Engineer: The target is the ribonuclease P protein component from a Clostridiales bacterium: MQQQYRIRKNGHFRFVYRRGKHASGKLIRLHYVKARRIQVGFSVSRQVGGAVTRNLVKRRLRESFRHLIPDVKGGHYVFTANPASALASYQELSNQMRALLSRVDALKGAP

The starting nanobody, numbered sequentially along its chain, is: DVQLVESGGGLVQPGGSLRLSCAASESISDSDWMAWYRQGPGEQRELVAVILGDTFRRYADSVKGRFTISRDNAKNMVYLLMSNLRPEDTAVYYCNRLGNSPWGQGTQVTVSS

Here is the predicted structure of the unmutated complex.
């Protein structure tokens, strides 16, 4: 399996948390550091649920961000799921993600 | 870490009600996410309800309209009021705070048809 795909969790997350802009909602939180390439991480606590539930939340966040890639600036994005995210609809998660991206000035200008 | 003791479970008939209680060993702040989970036989522990502060609540679809989470920070208590219970609500119920390592023993709820 892809061991080199795993980044150093503490160092990478610590860098993004320390240097980044941030915005928080009830379902998810975002930290953003401007950079040339888009990279994204998703953090889902064990408190959200069992492995199936955590993977579902992570997949929904990943899918929501994938659809926004044409609209976002380059940078490192870390999305952290709050417990309520496990009980939210996909549409609620997607709407909050766009709102958080706007609040940290990570959206490109209007088309 | 917070120690949590669940109580109030029991055997009820379908359509019945129970109020579960969760006593925390130390103060619970309004900034703490508190939650109820349940684990049925052979299943993984799953989130049922969450509360943040006094006003933000969310529920699993399977329990919406039937369960109510609440908290009383002065008493270090979290509650789950369960009404119109169904056999599929049978599980061990746990409460916890986000990020807390220890789980309590849970309280068994059995809804017998």
């Amino acid at each position: 399996m892809q061991q080199q795909y795993r980044i150093r969790k503490n160092g990478h997350f610590r860098f993004v948390y320390r240097r980044g802009k941030h915005a928080s909602g009830k379902l998810i939180r975002l930290h953003y550091v401007k950079a040339r390439r888009i990279q994204v991480g998703f953090s889902v606590s064990r408190q959200v649920g069992g492995a199936v539930t955590r993977n579902l939340v992570k997949r929904r966040l990943r899918e929501s961000f994938r659809h926004l890639i044409p609209d976002v600036k380059g940078g490192h994005y870390v999305f952290t799921a709050n417990p309520a995210s496990a009980l939210a609809s996909y549409q609620e998660l997607s709407n909050q993600m766009r709102a958080l991206l706007s609040r940290v000035d990570a959206l490109k200008g209007a088309p | 870490d917070v120690q949590l003791v669940e109580s109030g479970g029991g055997l009820v008939q379908p359509g019945g009600s129970l109020r579960l209680s969760c006593a925390a060993s130390e103060s619970i702040s309004d900034s703490d996410w508190m939650a109820w989970y349940r684990q049925g036989p052979g299943e993984q522990r799953e989130l049922v309800a969450v509360i943040l502060g006094d006003t933000f609540r969310r529920y699993a679809d399977s329990v919406k309209g039937r369960f109510t989470i609440s908290r009383d920070n002065a008493k270090n208590m979290v509650y789950l009021l369960m009404s119109n219970l169904r056999p599929e609500d049978t599980a061990v119920y746990y409460c916890n705070r986000l990020g807390n390592s220890p789980w309590g023993q849970g309280t068994q709820v059995t809804v017998s048809s």

Analyst: Every structure and binding outcome here is computed rather than measured.

Engineer: Would V50M with G99A hurt how this binder sticks to the target?

Analyst: Yes, it's predicted to hurt. The binder's V50, in CDR2, sits against the target's P83, A84 and L87, while G99 in CDR3 grazes target Q47. The candidate has no reliable pose. Methionine may crowd that patch, but either mutation could be responsible.

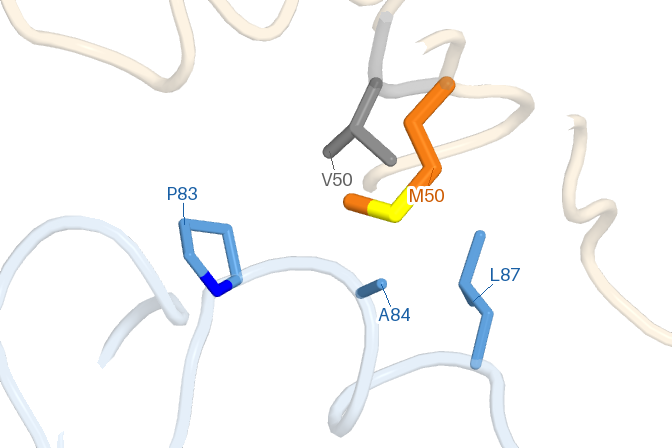
V50M near target P83, A84 and L87, with the old side chain gray, the new one orange and target residues blue. Each close-up shows one of several predicted models, with close polar atoms joined by dashes; a bond that most other predictions lack is treated as absent in the text.

Engineer: True or false: G99S alone would favor binding.

Analyst: False; predicted binding is about the same. Glycine only brushes target Q47 and serine makes no lasting contact, so the starting design remains the baseline.

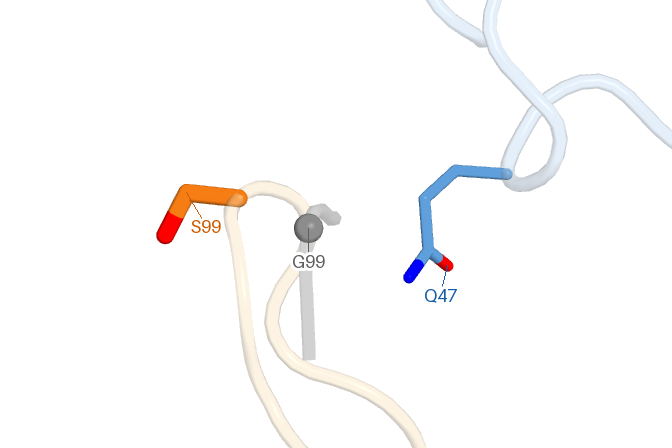
G99S near target Q47.

Engineer: Would L52I, F56W, Y59R and G99K together strengthen the grip?

Analyst: Yes, the predicted grip strengthens, making this the baseline. In CDR2, I52 packs against target K26, which leucine hardly reached. The larger W56 keeps target K26 and A84 and adds L27. R59 skims target L87 as tyrosine did, and K99 finds no steady partner. Better packing around K26 may explain the gain, though no mutation is isolated.

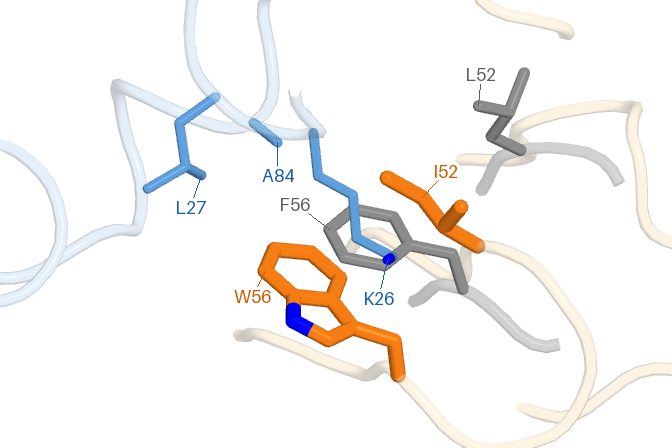
F56W and L52I near target K26, L27 and A84.

Engineer: Is R58Y with L98K bad news for binding?

Analyst: Yes, predicted binding suffers badly, and no dependable pose emerges. In the baseline, the binder's R58 lies against target L87 and forms a salt bridge with E92, while L98 rests on target P83. Tyrosine gives up the charge and lysine puts one by a nonpolar contact; either could be costly.

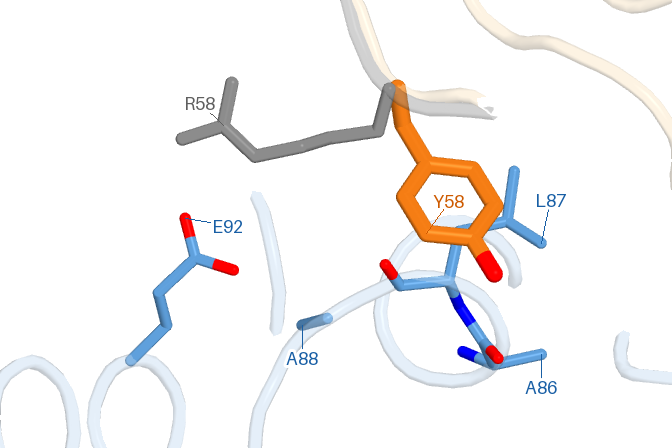
R58Y laid onto the earlier design's pose, near target A86, L87, A88 and E92.

Engineer: Would R59G hurt how the binder sticks?

Analyst: Yes, it's predicted to hurt greatly, leaving no trustworthy pose. R59 only grazes target L87, so its contacts don't explain this. Glycine's flexibility may loosen the strand carrying the binder's R58.

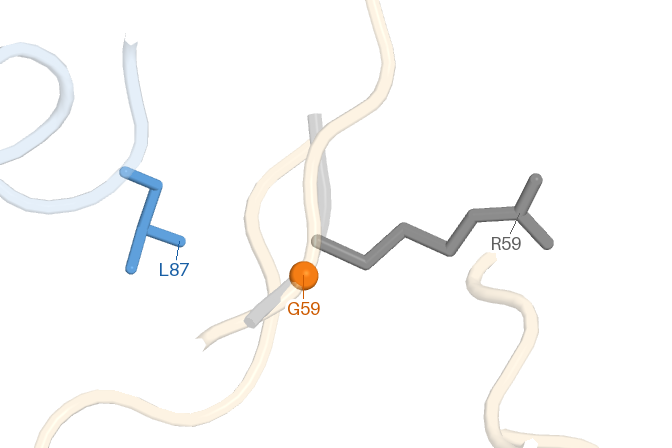
R59G near target L87.

Engineer: True or false: R59Y with L98P would favor binding.

Analyst: True, by prediction, and both enter the baseline. The restored Y59 still skims target L87, and P98 trades packing on target P83 for a light touch on Q47. Elsewhere, the binder's W33 leaves target K26 for Q47 and P83, and framework R45 gains a backbone hydrogen bond with target G50, though some CDR2 packing goes. Proline may shape CDR3 to suit this seating.

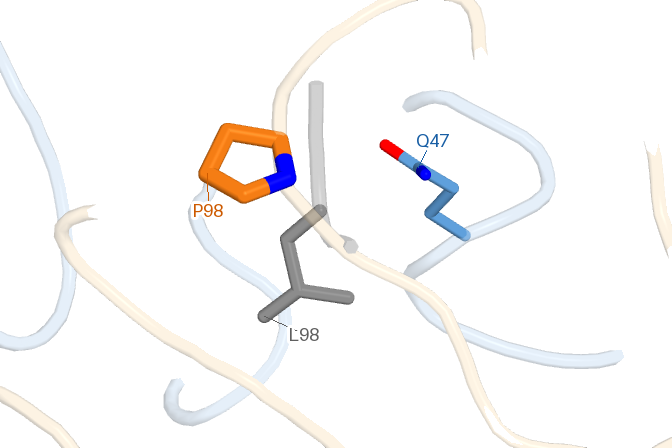
L98P near target Q47, with the old binder laid onto the new pose.

Engineer: Would R58K strengthen the grip?

Analyst: No, predicted binding stays roughly where it was, so arginine remains. Lysine keeps the packing on target L87, adds A88 and forms a salt bridge with E92. Either long, positive side chain seems suitable.

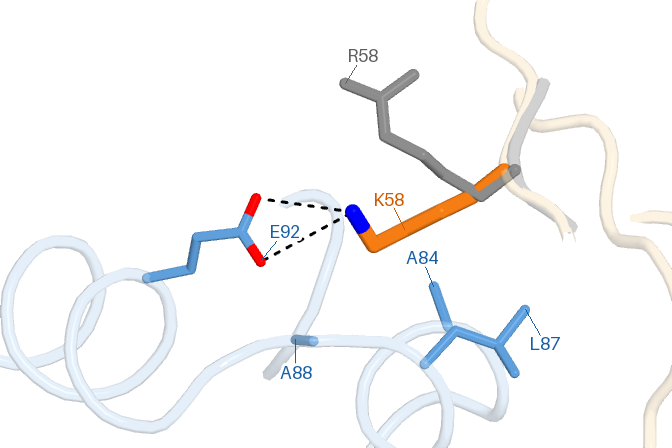
R58K near target A84, L87, A88 and E92.

Engineer: Are I52D, R58I, N96Y and P98V together bad news?

Analyst: Yes, predicted binding drops sharply. D52 swaps packing on target K26 for a salt bridge, and I58 spreads from target L87 onto A84 and A88. Y96 keeps a hydrogen bond to target Q47 and adds packing, while V98 reaches target P83. However, the binder's W33 loses Q47 and P83, and its Y37 stops packing on Q47. The new contacts apparently cannot make up for that.

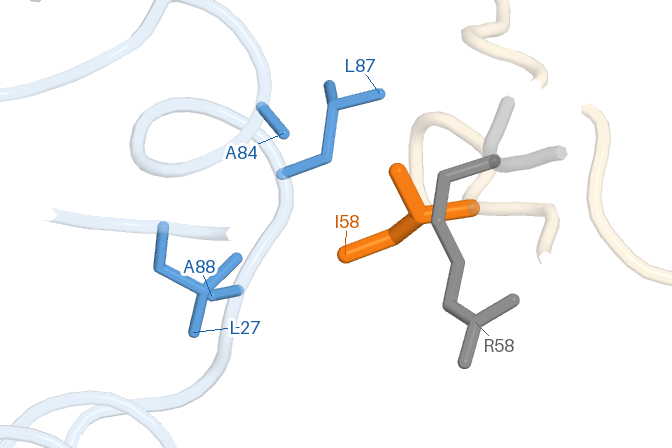
R58I near target L27, A84, L87 and A88.

Engineer: Would I52L alone hurt how it sticks?

Analyst: Yes, it's expected to hurt. Both side chains pack on target K26, but the binder's W33 shifts from target Q47 toward K26 and A84. Hydrogen bonds from binder E46 to target G50 and binder N96 to target Q47 also disappear. Isoleucine's branching close to the backbone may help position neighboring W33.

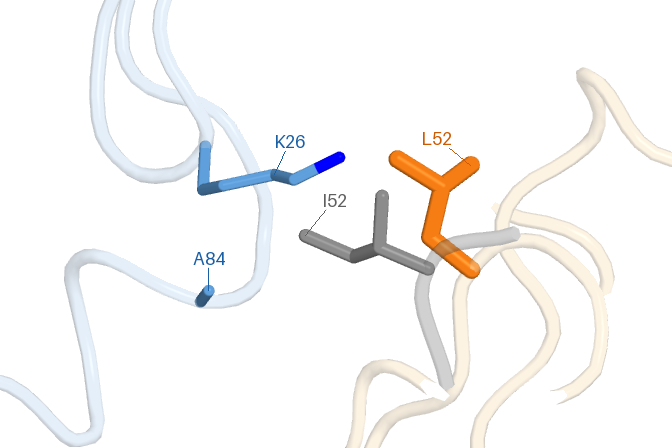
I52L near target K26 and A84.

Engineer: True or false: W56M, R58Y, R97T and P98I together would favor binding.

Analyst: False; they're predicted to disfavor it. M56 keeps target K26 but loses A84, while Y58 covers target L27, A84, L87 and A88. T97 preserves the backbone hydrogen bond to target Q47, and I98 has no stable contact. Framework Q44 and R45 let go of target G50 and A51, which may outweigh tyrosine's broader packing.

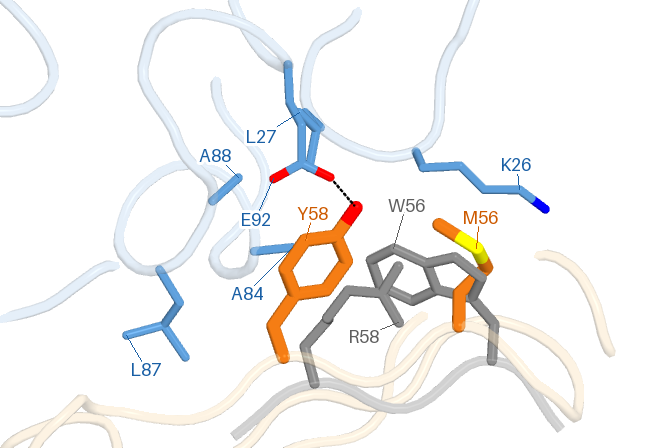
R58Y and W56M near target K26, L27, A84, L87, A88 and E92.

Engineer: Would I52L, W56H, Y59K and N96L strengthen the grip?

Analyst: No, the modelled grip is far weaker, with no credible pose. Leucine at 96 cannot make asparagine's side-chain hydrogen bond to target Q47, and both binder residues packing on target K26 change. I52L is unfavorable alone, but the others' shares are unknown.

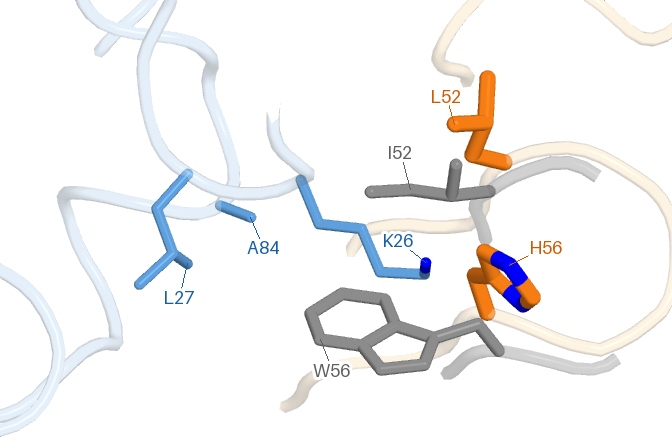
W56H and I52L near target K26, L27 and A84.

Engineer: Is W33F with R97F bad news?

Analyst: Yes, predicted binding suffers. In CDR1, the smaller F33 keeps target P83 but loses Q47, and F97 merely brushes Q47 where arginine's backbone made a hydrogen bond. The framework's Q44 and R45 again release target G50 and A51. A salt bridge from binder R58 to target E92 appears, seemingly without compensating.

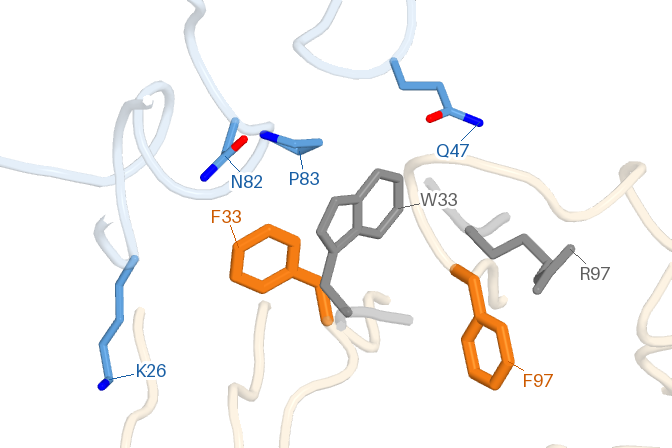
W33F and R97F near target K26, Q47, N82 and P83.

Engineer: Would Y59R, N96D, R97H and P98F hurt how it sticks?

Analyst: Yes, they're predicted to hurt severely, and the pose becomes uncertain. The binder's N96 and R97 hydrogen-bond to target Q47, with P98 alongside, so replacing that stretch may distort CDR3. Position 59, beside target L87, holds arginine in an earlier baseline, making it a less obvious suspect.

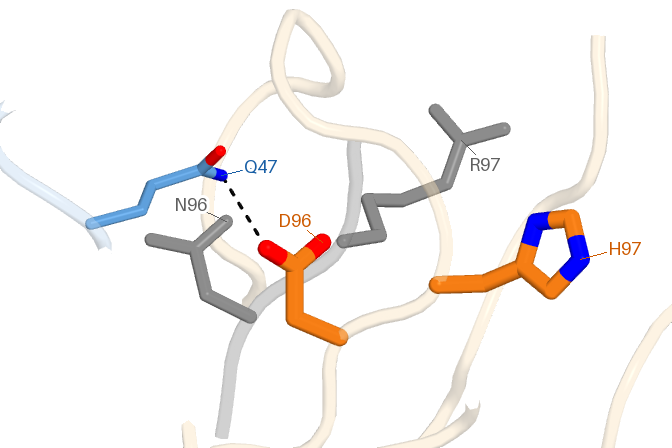
N96D and R97H near target Q47.

Engineer: True or false: I52L, W56F, R57P and P98L would favor binding.

Analyst: False; predicted binding is far worse, without a convincing pose. These restore starting residues beside target K26 and Q47, undoing much of what has been kept. R57 has no steady target contact, but proline there could disrupt the CDR2 backbone.

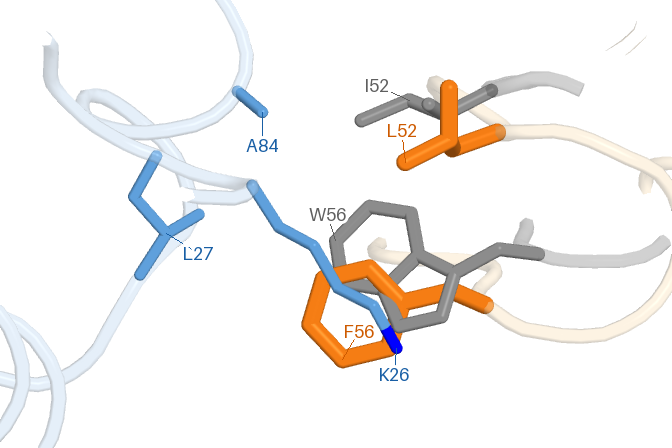
W56F and I52L near target K26, L27 and A84.

Engineer: Would W56D strengthen the grip?

Analyst: Yes, it strengthens predicted binding and joins the baseline. Aspartate replaces tryptophan's packing on target K26 and A84 with a salt bridge to K26. The binder's R58 also pairs with target E92, though it comes close to the like-charged K26, and binder N96 loses its hydrogen bond to target Q47. Complementing the lysine's charge appears more valuable here than covering it with a ring.

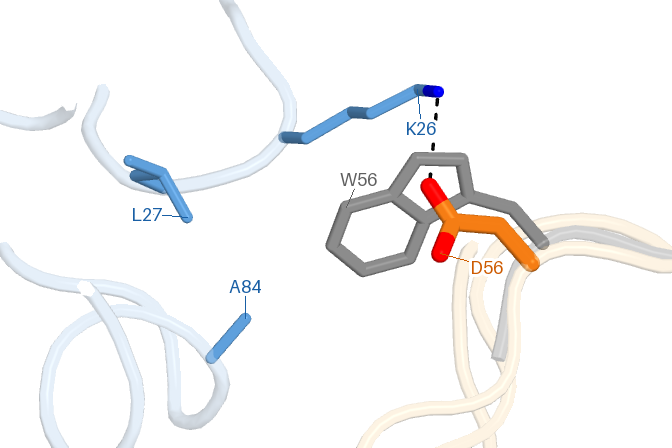
W56D near target K26, L27 and A84.

Engineer: With D56 in place, is I52L bad news?

Analyst: Yes, predicted binding falls. Leucine still packs on target K26, but the binder's W33 abandons target Q47 and P83 for A84 and a hydrogen bond to K26's backbone. Framework R45 loses its bond with target G50. The repeated shift suggests that position 52 helps seat W33.

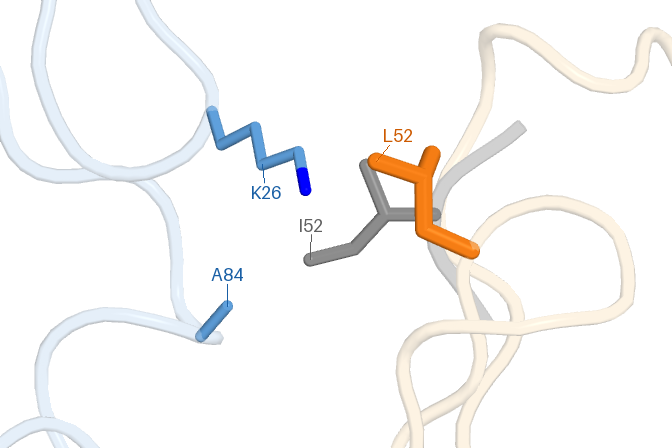
I52L near target K26 and A84.

Engineer: Would R58G with P98L hurt how it sticks?

Analyst: Yes, it's predicted to hurt a great deal, and no reliable pose remains. Glycine removes the salt bridge to target E92, along with the like charge near K26, and leucine removes proline's rigidity beside target Q47. Their effects can't be separated.

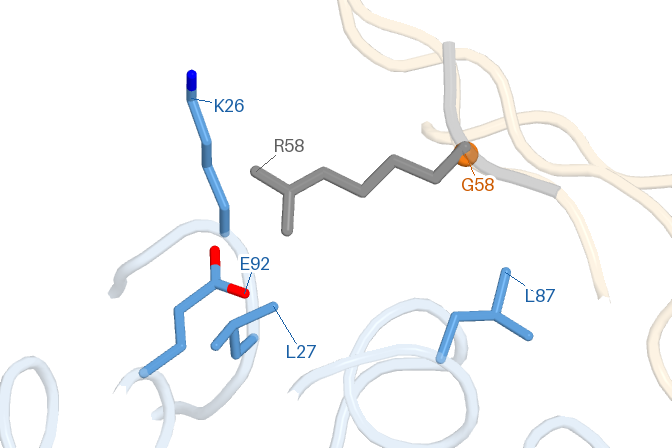
R58G laid onto the earlier design's pose, near target K26, L27, L87 and E92.

Engineer: True or false: R58Y with Y59F would favor binding.

Analyst: False; the predictions disfavor it. Y58 packs across target L27, A84, L87, A88 and E92, replacing the E92 salt bridge with a hydrogen bond. F59 skims target L87 as before. Once more, framework Q44 and R45 lose target G50 and A51, so extra packing at one edge may cost the hold at another.

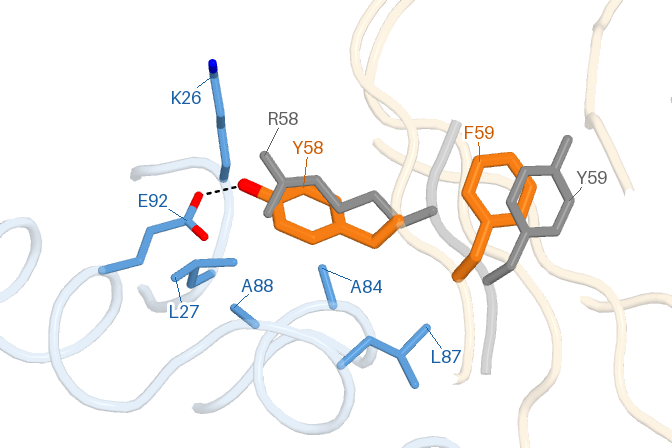
R58Y and Y59F near target K26, L27, A84, L87, A88 and E92.

Engineer: Which design comes out best overall?

Analyst: The W56D candidate, which has a confidently modelled interface and is predicted to bind far better than the start. Relative to that start, it carries L52I, F56D, L98P and G99K: DVQLVESGGGLVQPGGSLRLSCAASESISDSDWMAWYRQGPGEQRELVAVIIGDTDRRYADSVKGRFTISRDNAKNMVYLLMSNLRPEDTAVYYCNRPKNSPWGQGTQVTVSS

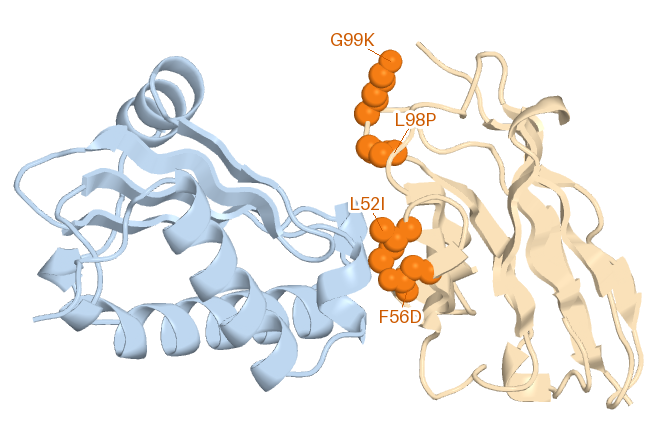
The whole final complex, with the target pale blue, the binder pale orange and side chains that differ from the start as orange spheres.

Engineer: What does this target want from a binder?

Analyst: The predictions favor a firm hold on target Q47, through the binder's aromatic W33 and Y37 and the backbone of R97. Framework Q44, R45 and E46 add hydrogen bonds to target A51, G50 and T53. The binder's W33, L47 and V50 supply nonpolar cover for target P83, A84 and L87.

Around target K26, they favor isoleucine at binder position 52 and aspartate at 56. A long, positive side chain at 58 suits target E92. Proline at 98 appears useful, though its benefit is never isolated, while 99 has no steady contact.

They disfavor leucine at 52 and glycine at 59, and candidates that remove the positive charge at 58 all fare worse, though always with other mutations present. Above all, they argue against adding local contacts at the cost of W33's seat on target Q47 or the framework's hold on target G50 and A51.